The target is a bacterial response regulator with CheY-like receiver, AAA-type ATPase and DNA-binding domains, represented here by this sequence: MDPQTRIVLIDDDQDACDLLKMQLEDTGRMLVRYNTNGAEALNFITQELPDIAILDINMPDTHGVEIASMLAENSATSSIPILYLSGMVTPDEAGNMARGENTPSLISKGSPIEELIAAIDNLTTS

The starting binder is a nanobody, numbered sequentially along its chain rather than by an antibody scheme: QVQLVESGGGLVQPGGSLRLSCVASGFTFKYYTMNWFRQAPGKEREFVAGVYPAGLGTYYADSVKGRFTVSRDDAKNTVYLQMNSLKPEDTGVYYCKRDENPRDPELWGQGTQVTVSS

Backbone model:
């Protein structure tokens, strides 16, 4: 794959953002920009127009679900896939969650990076 | 006023069922993860079940998996806990909790008593 997957990450934990950025970019095929301020997330994503947005479910200023709702209302961003991060479940519990047919993907922050990479690939490939 | 109000507790025989409700007011309920905790006499509060917003899923403590079901109705600002196959070990005060957020401090309801006794 010659073109790189452009990822926007919104998470208030800068150390987590730095680590995830490094791990994802280490694949050689992903470019990550992040913003630790949930209040800036909508504008940031709209300026970046990434291939996928990864949103922490709970942030200090704005909930990830709220951001996703606003993105869906704007035609410029409504097609951007959303992947949620949660610290509330273990990887085993995330795999056993009951979900609806059209539920967006959710990944535990404690999951191996390979699980996150696979989720990104699944949501961004046609 | 920002508050959570639990109801539906009571006395039930082992093997019975109860349905708890928690009505939220004063905040935008549909954006928050909601949890149930319980506290037995002389013990610390323990996690029971949680439900994410936007249909993202539910999750449970190992001790209640397969017996309890958490759900929500965003139109009614209400979270529910269906408790089946109740055991004496399930006895305690059940609390509804809004997941914490640095903008919004942790919020608990007053609790509703569940007693499982023959």
């Amino acid at each position: 794959m010659d073109p790189q997957t452009r990822i926007v990450l919104i998470d208030d934990d800068q150390d987590a953002c730095d680590l995830l950025k490094m791990q994802l970019e280490d694949t050689g095929r992903m470019l990550v920009r992040y913003n630790t301020n949930g209040a800036e997330a909508l504008n940031f994503i709209t300026q970046e127009l990434p291939d996928i947005a990864i949103l922490d479910i709970n942030m200090p200023d704005t909930h990830g679900v709220e951001i996703a709702s606003m993105l869906a209302e704007n035609s410029a961003t409504s097609s951007i896939p959303i992947l949620y991060l949660s610290g509330m479940v273990t990887p085993d519990e995330a795999g056993n969650m009951a979900r609806g047919e059209n539920t967006p993907s959710l990944i535990s922050k404690g999951s191996p990076i390979e699980e996150l990479i696979a989720a990104i690939d699944n949501l961004t490939t046609s | 006023q920002v508050q959570l109000v639990e109801s539906g507790g009571g006395l039930v025989q082992p093997g019975g069922s109860l349905r708890l409700s928690c009505v939220a007011s004063g905040f935008t309920f549909k954006y928050y993860t909601m949890n149930w905790f319980r506290q037995a006499p002389g013990k610390e509060r323990e996690f029971v079940a949680g439900v994410y917003p936007a249909g993202l899923g539910t999750y449970y403590a190992d001790s209640v998996k397969g017996r309890f079901t958490v759900s929500r109705d965003d139109a009614k600002n209400t979270v529910y806990l269906q408790m089946n196959s109740l055991k004496p070990e399930d006895t305690g005060v059940y609390y509804c909790k809004r997941d914490e957020n640095p903008r919004d401090p942790e919020l608990w309801g007053q609790g509703t008593q569940v007693t499982v006794s023959s």

The site has a largely hydrophobic patch, including target Ile57, Met88, Val89, Met97 and Leu106, which the binder's CDR2 loop covers. CDR3 meets a more polar loop running from target Asn58 to His63, while CDR1 lies against His63 and Glu66. Every structure and effect on binding below is a computed estimate, presumably reasonable but never measured. Each trial mutates the baseline, meaning the best design so far.

## Trial 1

Compared with the baseline, the binder carrying asparagine in place of Tyr31, leucine in place of Gly57 and phenylalanine in place of Pro102 shows a predicted loss of affinity. It cannot be placed reliably on the target, so its contacts are unknown. Asparagine may cover target His63 and Glu66 less well than a ring does, and replacing glycine and proline could reshape the loops. The starting design remains the baseline.

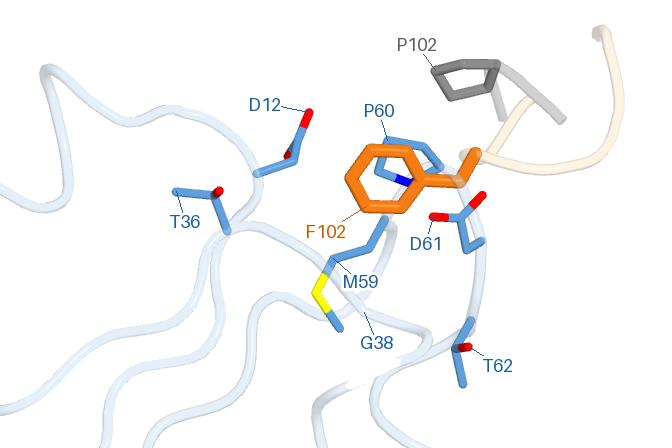
Phenylalanine in place of Pro102, overlaid on the earlier pose near target Met59, Pro60 and Asp61, with the old side chain gray, the new one orange and target residues blue. These views use one predicted model apiece and draw its polar contacts as dashes; the text goes by what most predictions agree on, which may be fewer bonds.

## Trial 2

With phenylalanine in place of both Tyr31 and Tyr52, and leucine in place of Asn101, predicted affinity rises. Phe31 keeps target His63 and Glu66, adds Val65 and forms a backbone hydrogen bond to His63. Phe52 gives up the hydrogen bond to target Ser86 but stays in the hydrophobic patch, which plausibly suits a ring without a hydroxyl. Leu101 trades a hydrogen bond to the target's Met59 backbone for contact with Asn58, Asp61, Thr62 and His63. Binder Thr33 also reaches target Met88. All three mutations are kept and share the credit.

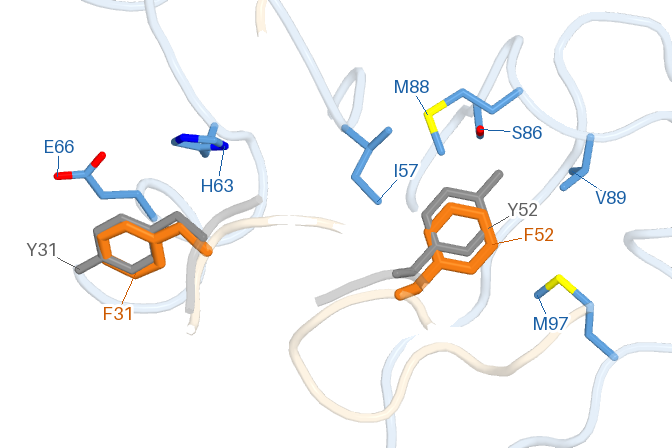
Phenylalanine in place of Tyr52 and Tyr31, with target Ile57, His63, Glu66, Ser86, Met88, Val89 and Met97.

## Trial 3

For the variant with asparagine in place of Leu56, arginine in place of Tyr59 and glutamine in place of Glu100, the predicted result is a large loss. No dependable pose emerges. In the baseline, Leu56 rests against target Tyr84, Pro104 and Leu106, and Tyr59 against Val89, while Glu100 only grazes Asn58. Polar or charged groups on those hydrophobic surfaces are a likely cost, and the mutations are dropped.

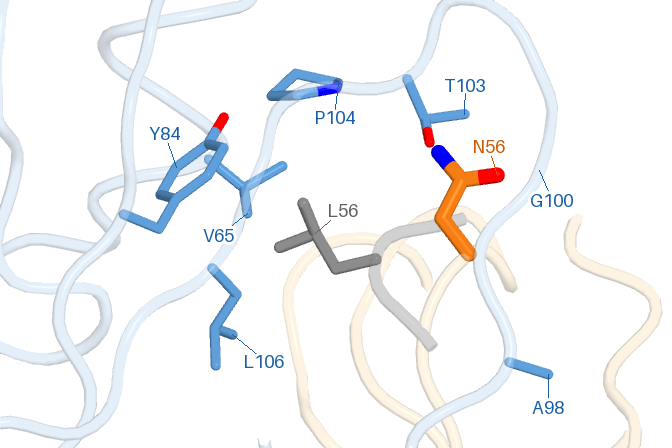
Asparagine in place of Leu56, overlaid on the earlier pose near target Tyr84, Pro104 and Leu106.

## Trial 4

Serine in place of Thr58 and aspartate in place of Glu100 are modeled together, and they appear to enhance binding. Thr58 brushes target Met97 and Ala98, whereas serine brushes only Met97. Asp100 loses the faint touch on target Asn58, and binder Thr33 leaves target Met88. These contacts do not explain the gain. Both mutations join the baseline.

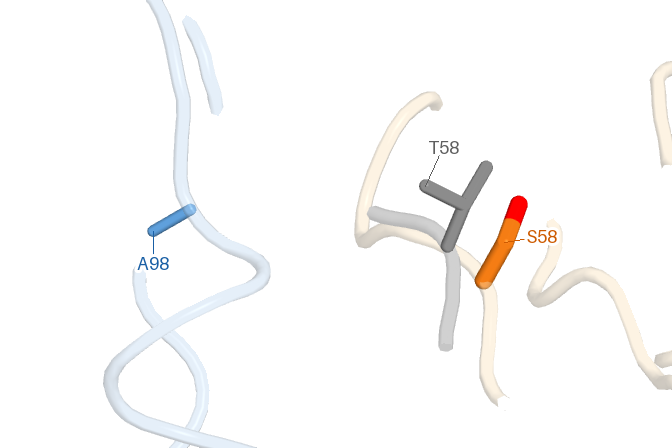
Serine in place of Thr58, beside target Ala98.

## Trial 5

The computed binding call for tryptophan in place of Pro53 and glutamine in place of Asp99 is a large loss. The variant's position on the target is uncertain. Baseline Pro53 sits against target Val65, where tryptophan may be too bulky. Asp99 hydrogen-bonds to target Asn58 and touches Met88, and glutamine both lengthens it and removes its charge. Either mutation could be responsible, and neither is kept.

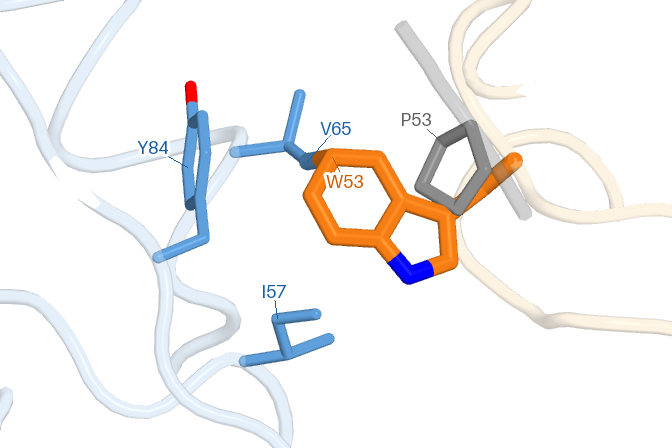
Tryptophan in place of Pro53, with target Ile57, Val65 and Tyr84.

## Trial 6

Against the baseline, a binder with tyrosine in place of Phe31, asparagine in place of Leu56 and phenylalanine in place of Arg103 shows a steep drop in predicted affinity. Its pose is unresolved. The changes put at risk Phe31's fit around target His63, Leu56's contact with Tyr84 and Leu106, and Arg103's salt bridge to Asp61. Asn56 also appears in trial 3, which makes it a suspect without isolating it. The baseline stands.

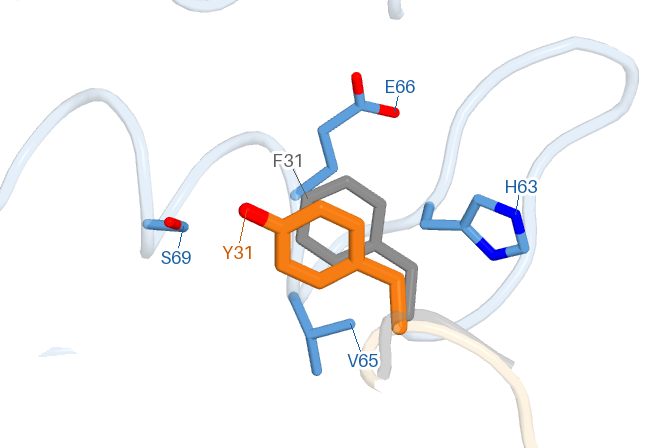
Tyrosine in place of Phe31, overlaid on the earlier pose near target His63, Val65 and Glu66.

## Trial 7

With phenylalanine in place of Tyr59 and glutamate in place of Asp99, modeled affinity rises. Phe59 keeps target Val89 but loses Met88. Glu99 stays against target Met88 and lacks aspartate's hydrogen bond to Asn58. Shedding a hydroxyl beside valine may help, though the contacts alone do not account for the improvement. Both mutations carry forward.

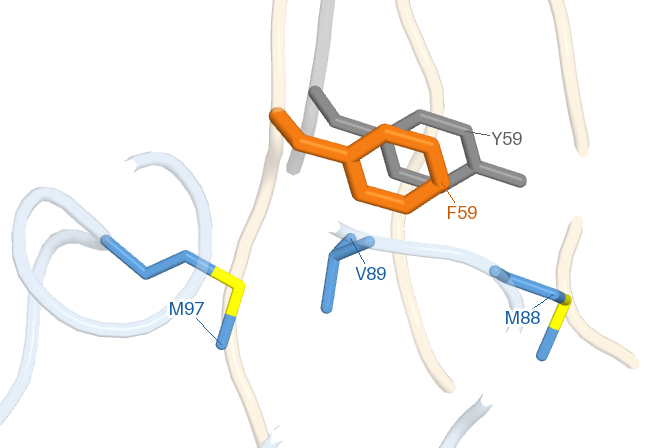
Phenylalanine in place of Tyr59, with target Met88, Val89 and Met97.

## Trial 8

The variant with leucine in place of Phe31 and isoleucine in place of both Tyr32 and Leu101 is predicted to bind far more weakly. No trustworthy complex results. All three original side chains touch target His63. The replacements are still hydrophobic, so shape may be what matters: flat rings are removed, and isoleucine branches closer to the backbone than leucine. None is retained.

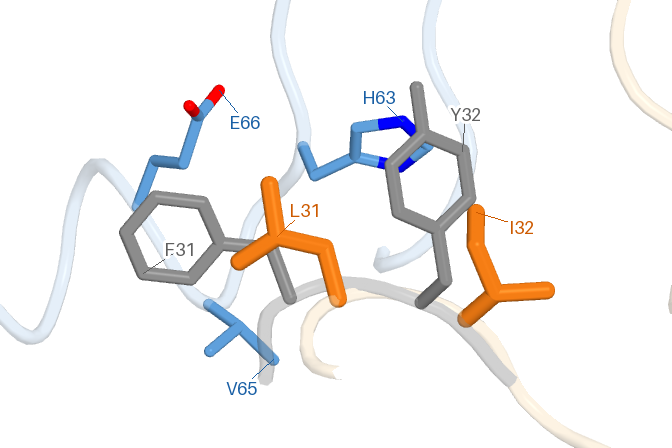
Leucine in place of Phe31 and isoleucine in place of Tyr32, with target His63, Val65 and Glu66.

## Trial 9

Modeling tryptophan in place of Tyr32 and tyrosine in place of Leu56 suggests severely impaired binding. The binder's placement is again doubtful. Both mutations add bulk, one against target His63 and the other against Tyr84 and Leu106. Crowding at either spot is a reasonable guess, and the baseline is unchanged.

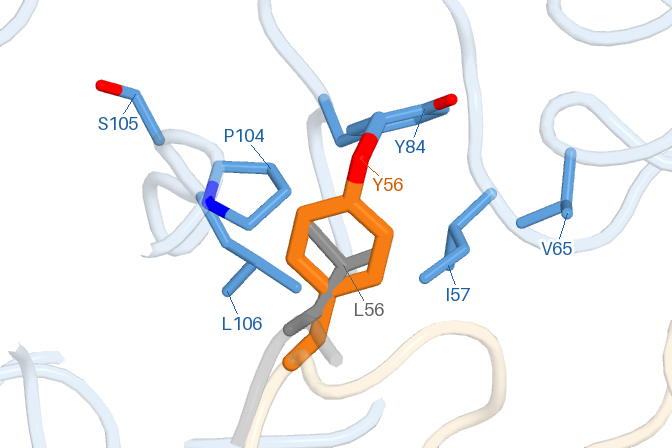
Tyrosine in place of Leu56, with target Ile57, Val65, Tyr84 and Leu106.

## Trial 10

For arginine in place of Glu99 and methionine in place of Pro102, the computed verdict is a large loss. There is no reliable pose to inspect. Arginine reverses the charge beside target Met88, while methionine removes a rigid ring that lies against target Pro60 and may hold CDR3 in shape. Both are discarded.

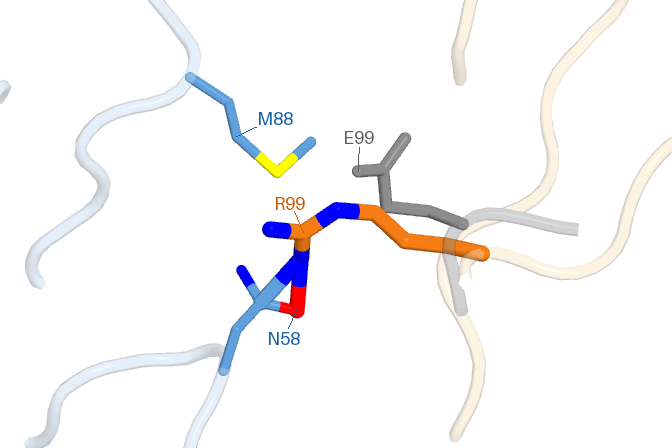
Arginine in place of Glu99, with target Asn58 and Met88.

## Trial 11

Relative to the baseline, the binder carrying arginine in place of Lys30 and serine in place of Gly57 has much lower predicted affinity. Its binding mode is unclear. Lys30 only skims target Val65, and Gly57 skims Met97 and Ala98, so the contacts explain little. Position 57 also loses its glycine in trial 1, and CDR2 may need a backbone turn that glycine makes most easily. Neither mutation stays.

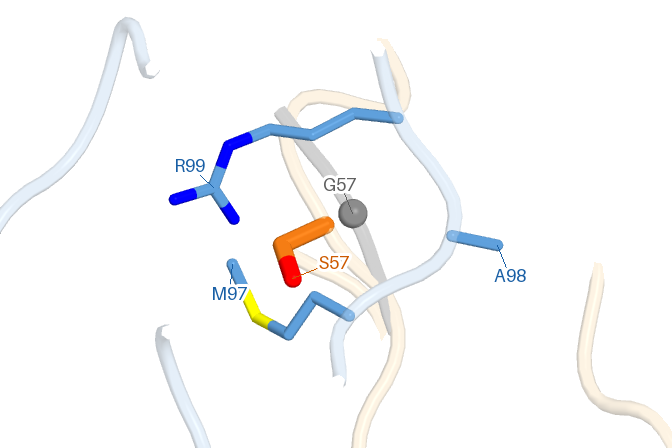
Serine in place of Gly57, overlaid on the earlier pose near target Met97, Ala98 and Arg99.

## Trial 12

With glycine in place of Ser58 and arginine in place of Glu99, predicted affinity falls sharply. Gly58 still brushes target Met97, and Arg99 touches target Asn58 as well as Met88. Elsewhere, binder Phe52 loses a contact with target Ser86 that it has regained since trial 2, and binder Leu56 loses target Leu106. CDR2 may therefore sit less snugly. Arg99, shared with trial 10, is suspect but never tested alone. The pair is dropped.

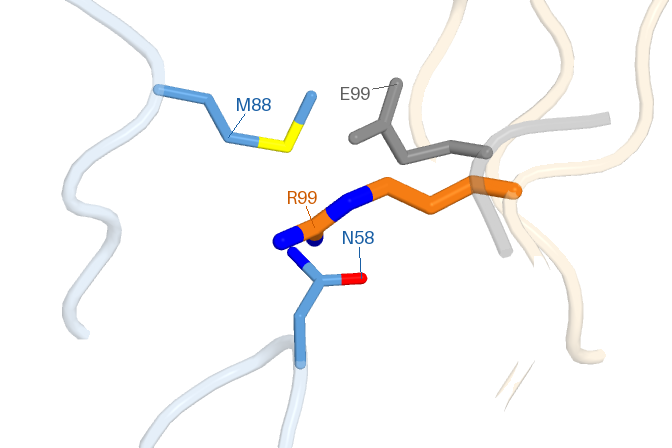
Arginine in place of Glu99 in this variant, with target Asn58 and Met88.

## Trial 13

Tyrosine in place of Arg103 gives a predicted gain in binding. Arginine has a salt bridge to target Asp61 and a backbone hydrogen bond with Pro60. Tyrosine loses both but still lies against Pro60, and binder Pro102 now also reaches target Asn58 and Met59. Binder Asp104 comes near target Asp61, a potentially repulsive pairing. The ring on proline and a closer-fitting loop seem to outweigh these costs. This single mutation earns the credit itself and enters the baseline.

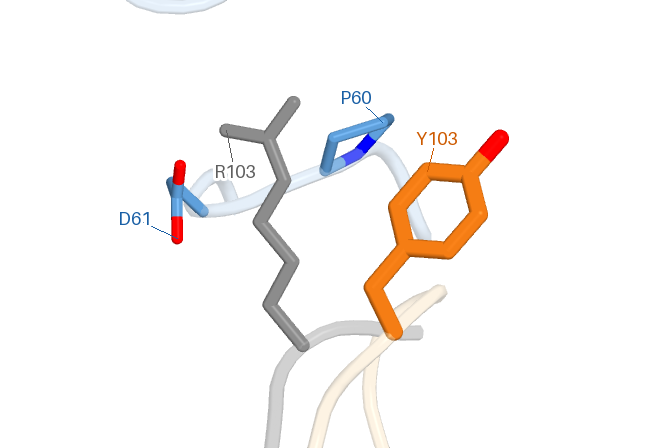
Tyrosine in place of Arg103, with target Pro60 and Asp61.

## Trial 14

When phenylalanine in place of Leu56 and glutamate in place of Leu101 are modeled, binding appears greatly impaired. The complex is poorly defined. Phenylalanine may not fit against target Tyr84 and Leu106 as leucine does, and glutamate would bring a negative charge near target Asp61. Both leucines stay.

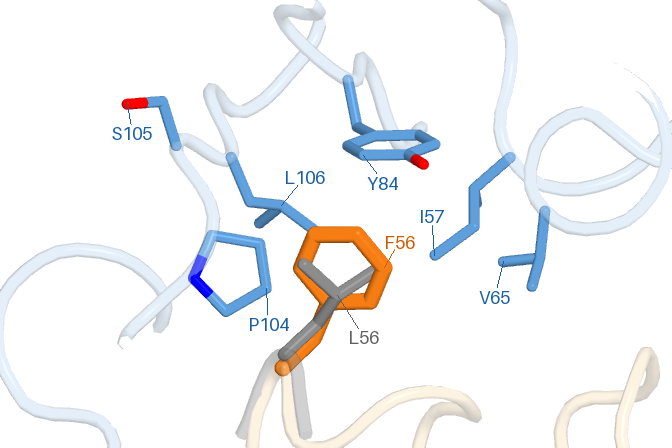
Phenylalanine in place of Leu56, with target Ile57, Val65, Tyr84 and Leu106.

## Trial 15

The predicted call for valine in place of Phe31, leucine in place of Ala54 and tyrosine in place of Phe59 is a large loss. No convincing pose is found. Valine probably covers less of target His63, Val65 and Glu66, while leucine may crowd Val65. Tyr59, beside target Val89, is tolerated in earlier baselines and seems a less likely cause. The baseline holds.

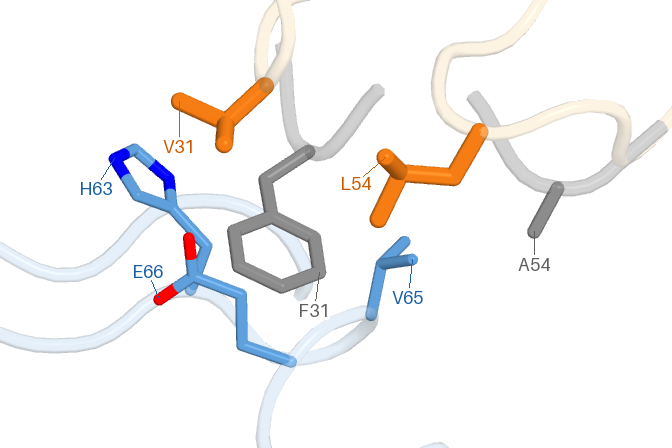
Valine in place of Phe31 and leucine in place of Ala54, with target His63, Val65 and Glu66.

## What the predictions favor

The best design comes from trial 13 and carries Phe31, Phe52, Ser58, Phe59, Glu99, Asp100, Leu101 and Tyr103. It has a confidently modeled interface and is predicted to bind far better than the start. Its sequence is: QVQLVESGGGLVQPGGSLRLSCVASGFTFKFYTMNWFRQAPGKEREFVAGVFPAGLGSFYADSVKGRFTVSRDDAKNTVYLQMNSLKPEDTGVYYCKREDLPYDPELWGQGTQVTVSS

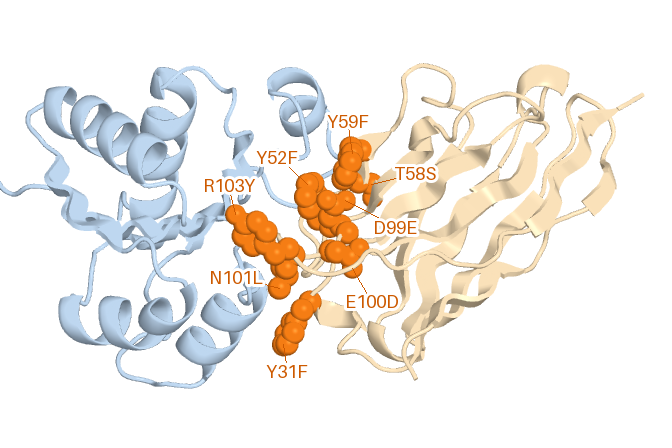
The whole final complex, with the target pale blue, the binder pale orange and side chains that differ from the start as orange spheres.

The predictions favor well-fitted nonpolar contact, even at the expense of some hydrogen bonds and a salt bridge. In CDR2, that means Phe52 on target Ile57, Met88, Val89, Met97 and Leu106, with Phe59 on Val89 and Leu56 on Tyr84 and Leu106. The compact binder residues Pro53 and Ala54 suit target Val65.

Around target His63, the favored arrangement is aromatic rings at binder positions 31 and 32 and leucine at 101. Binder Pro102 and Tyr103 cover target Pro60, and an acidic residue at binder position 99 lies beside target Met88.

The binder changes to avoid are polar or aromatic replacements for Leu56, extra bulk at 53 or 54, loss of the rings at 31 and 32, arginine at 99, glutamate at 101, and replacement of Gly57 or Pro102. These warnings all come from combined mutations, mostly with uncertain poses, so each is tentative.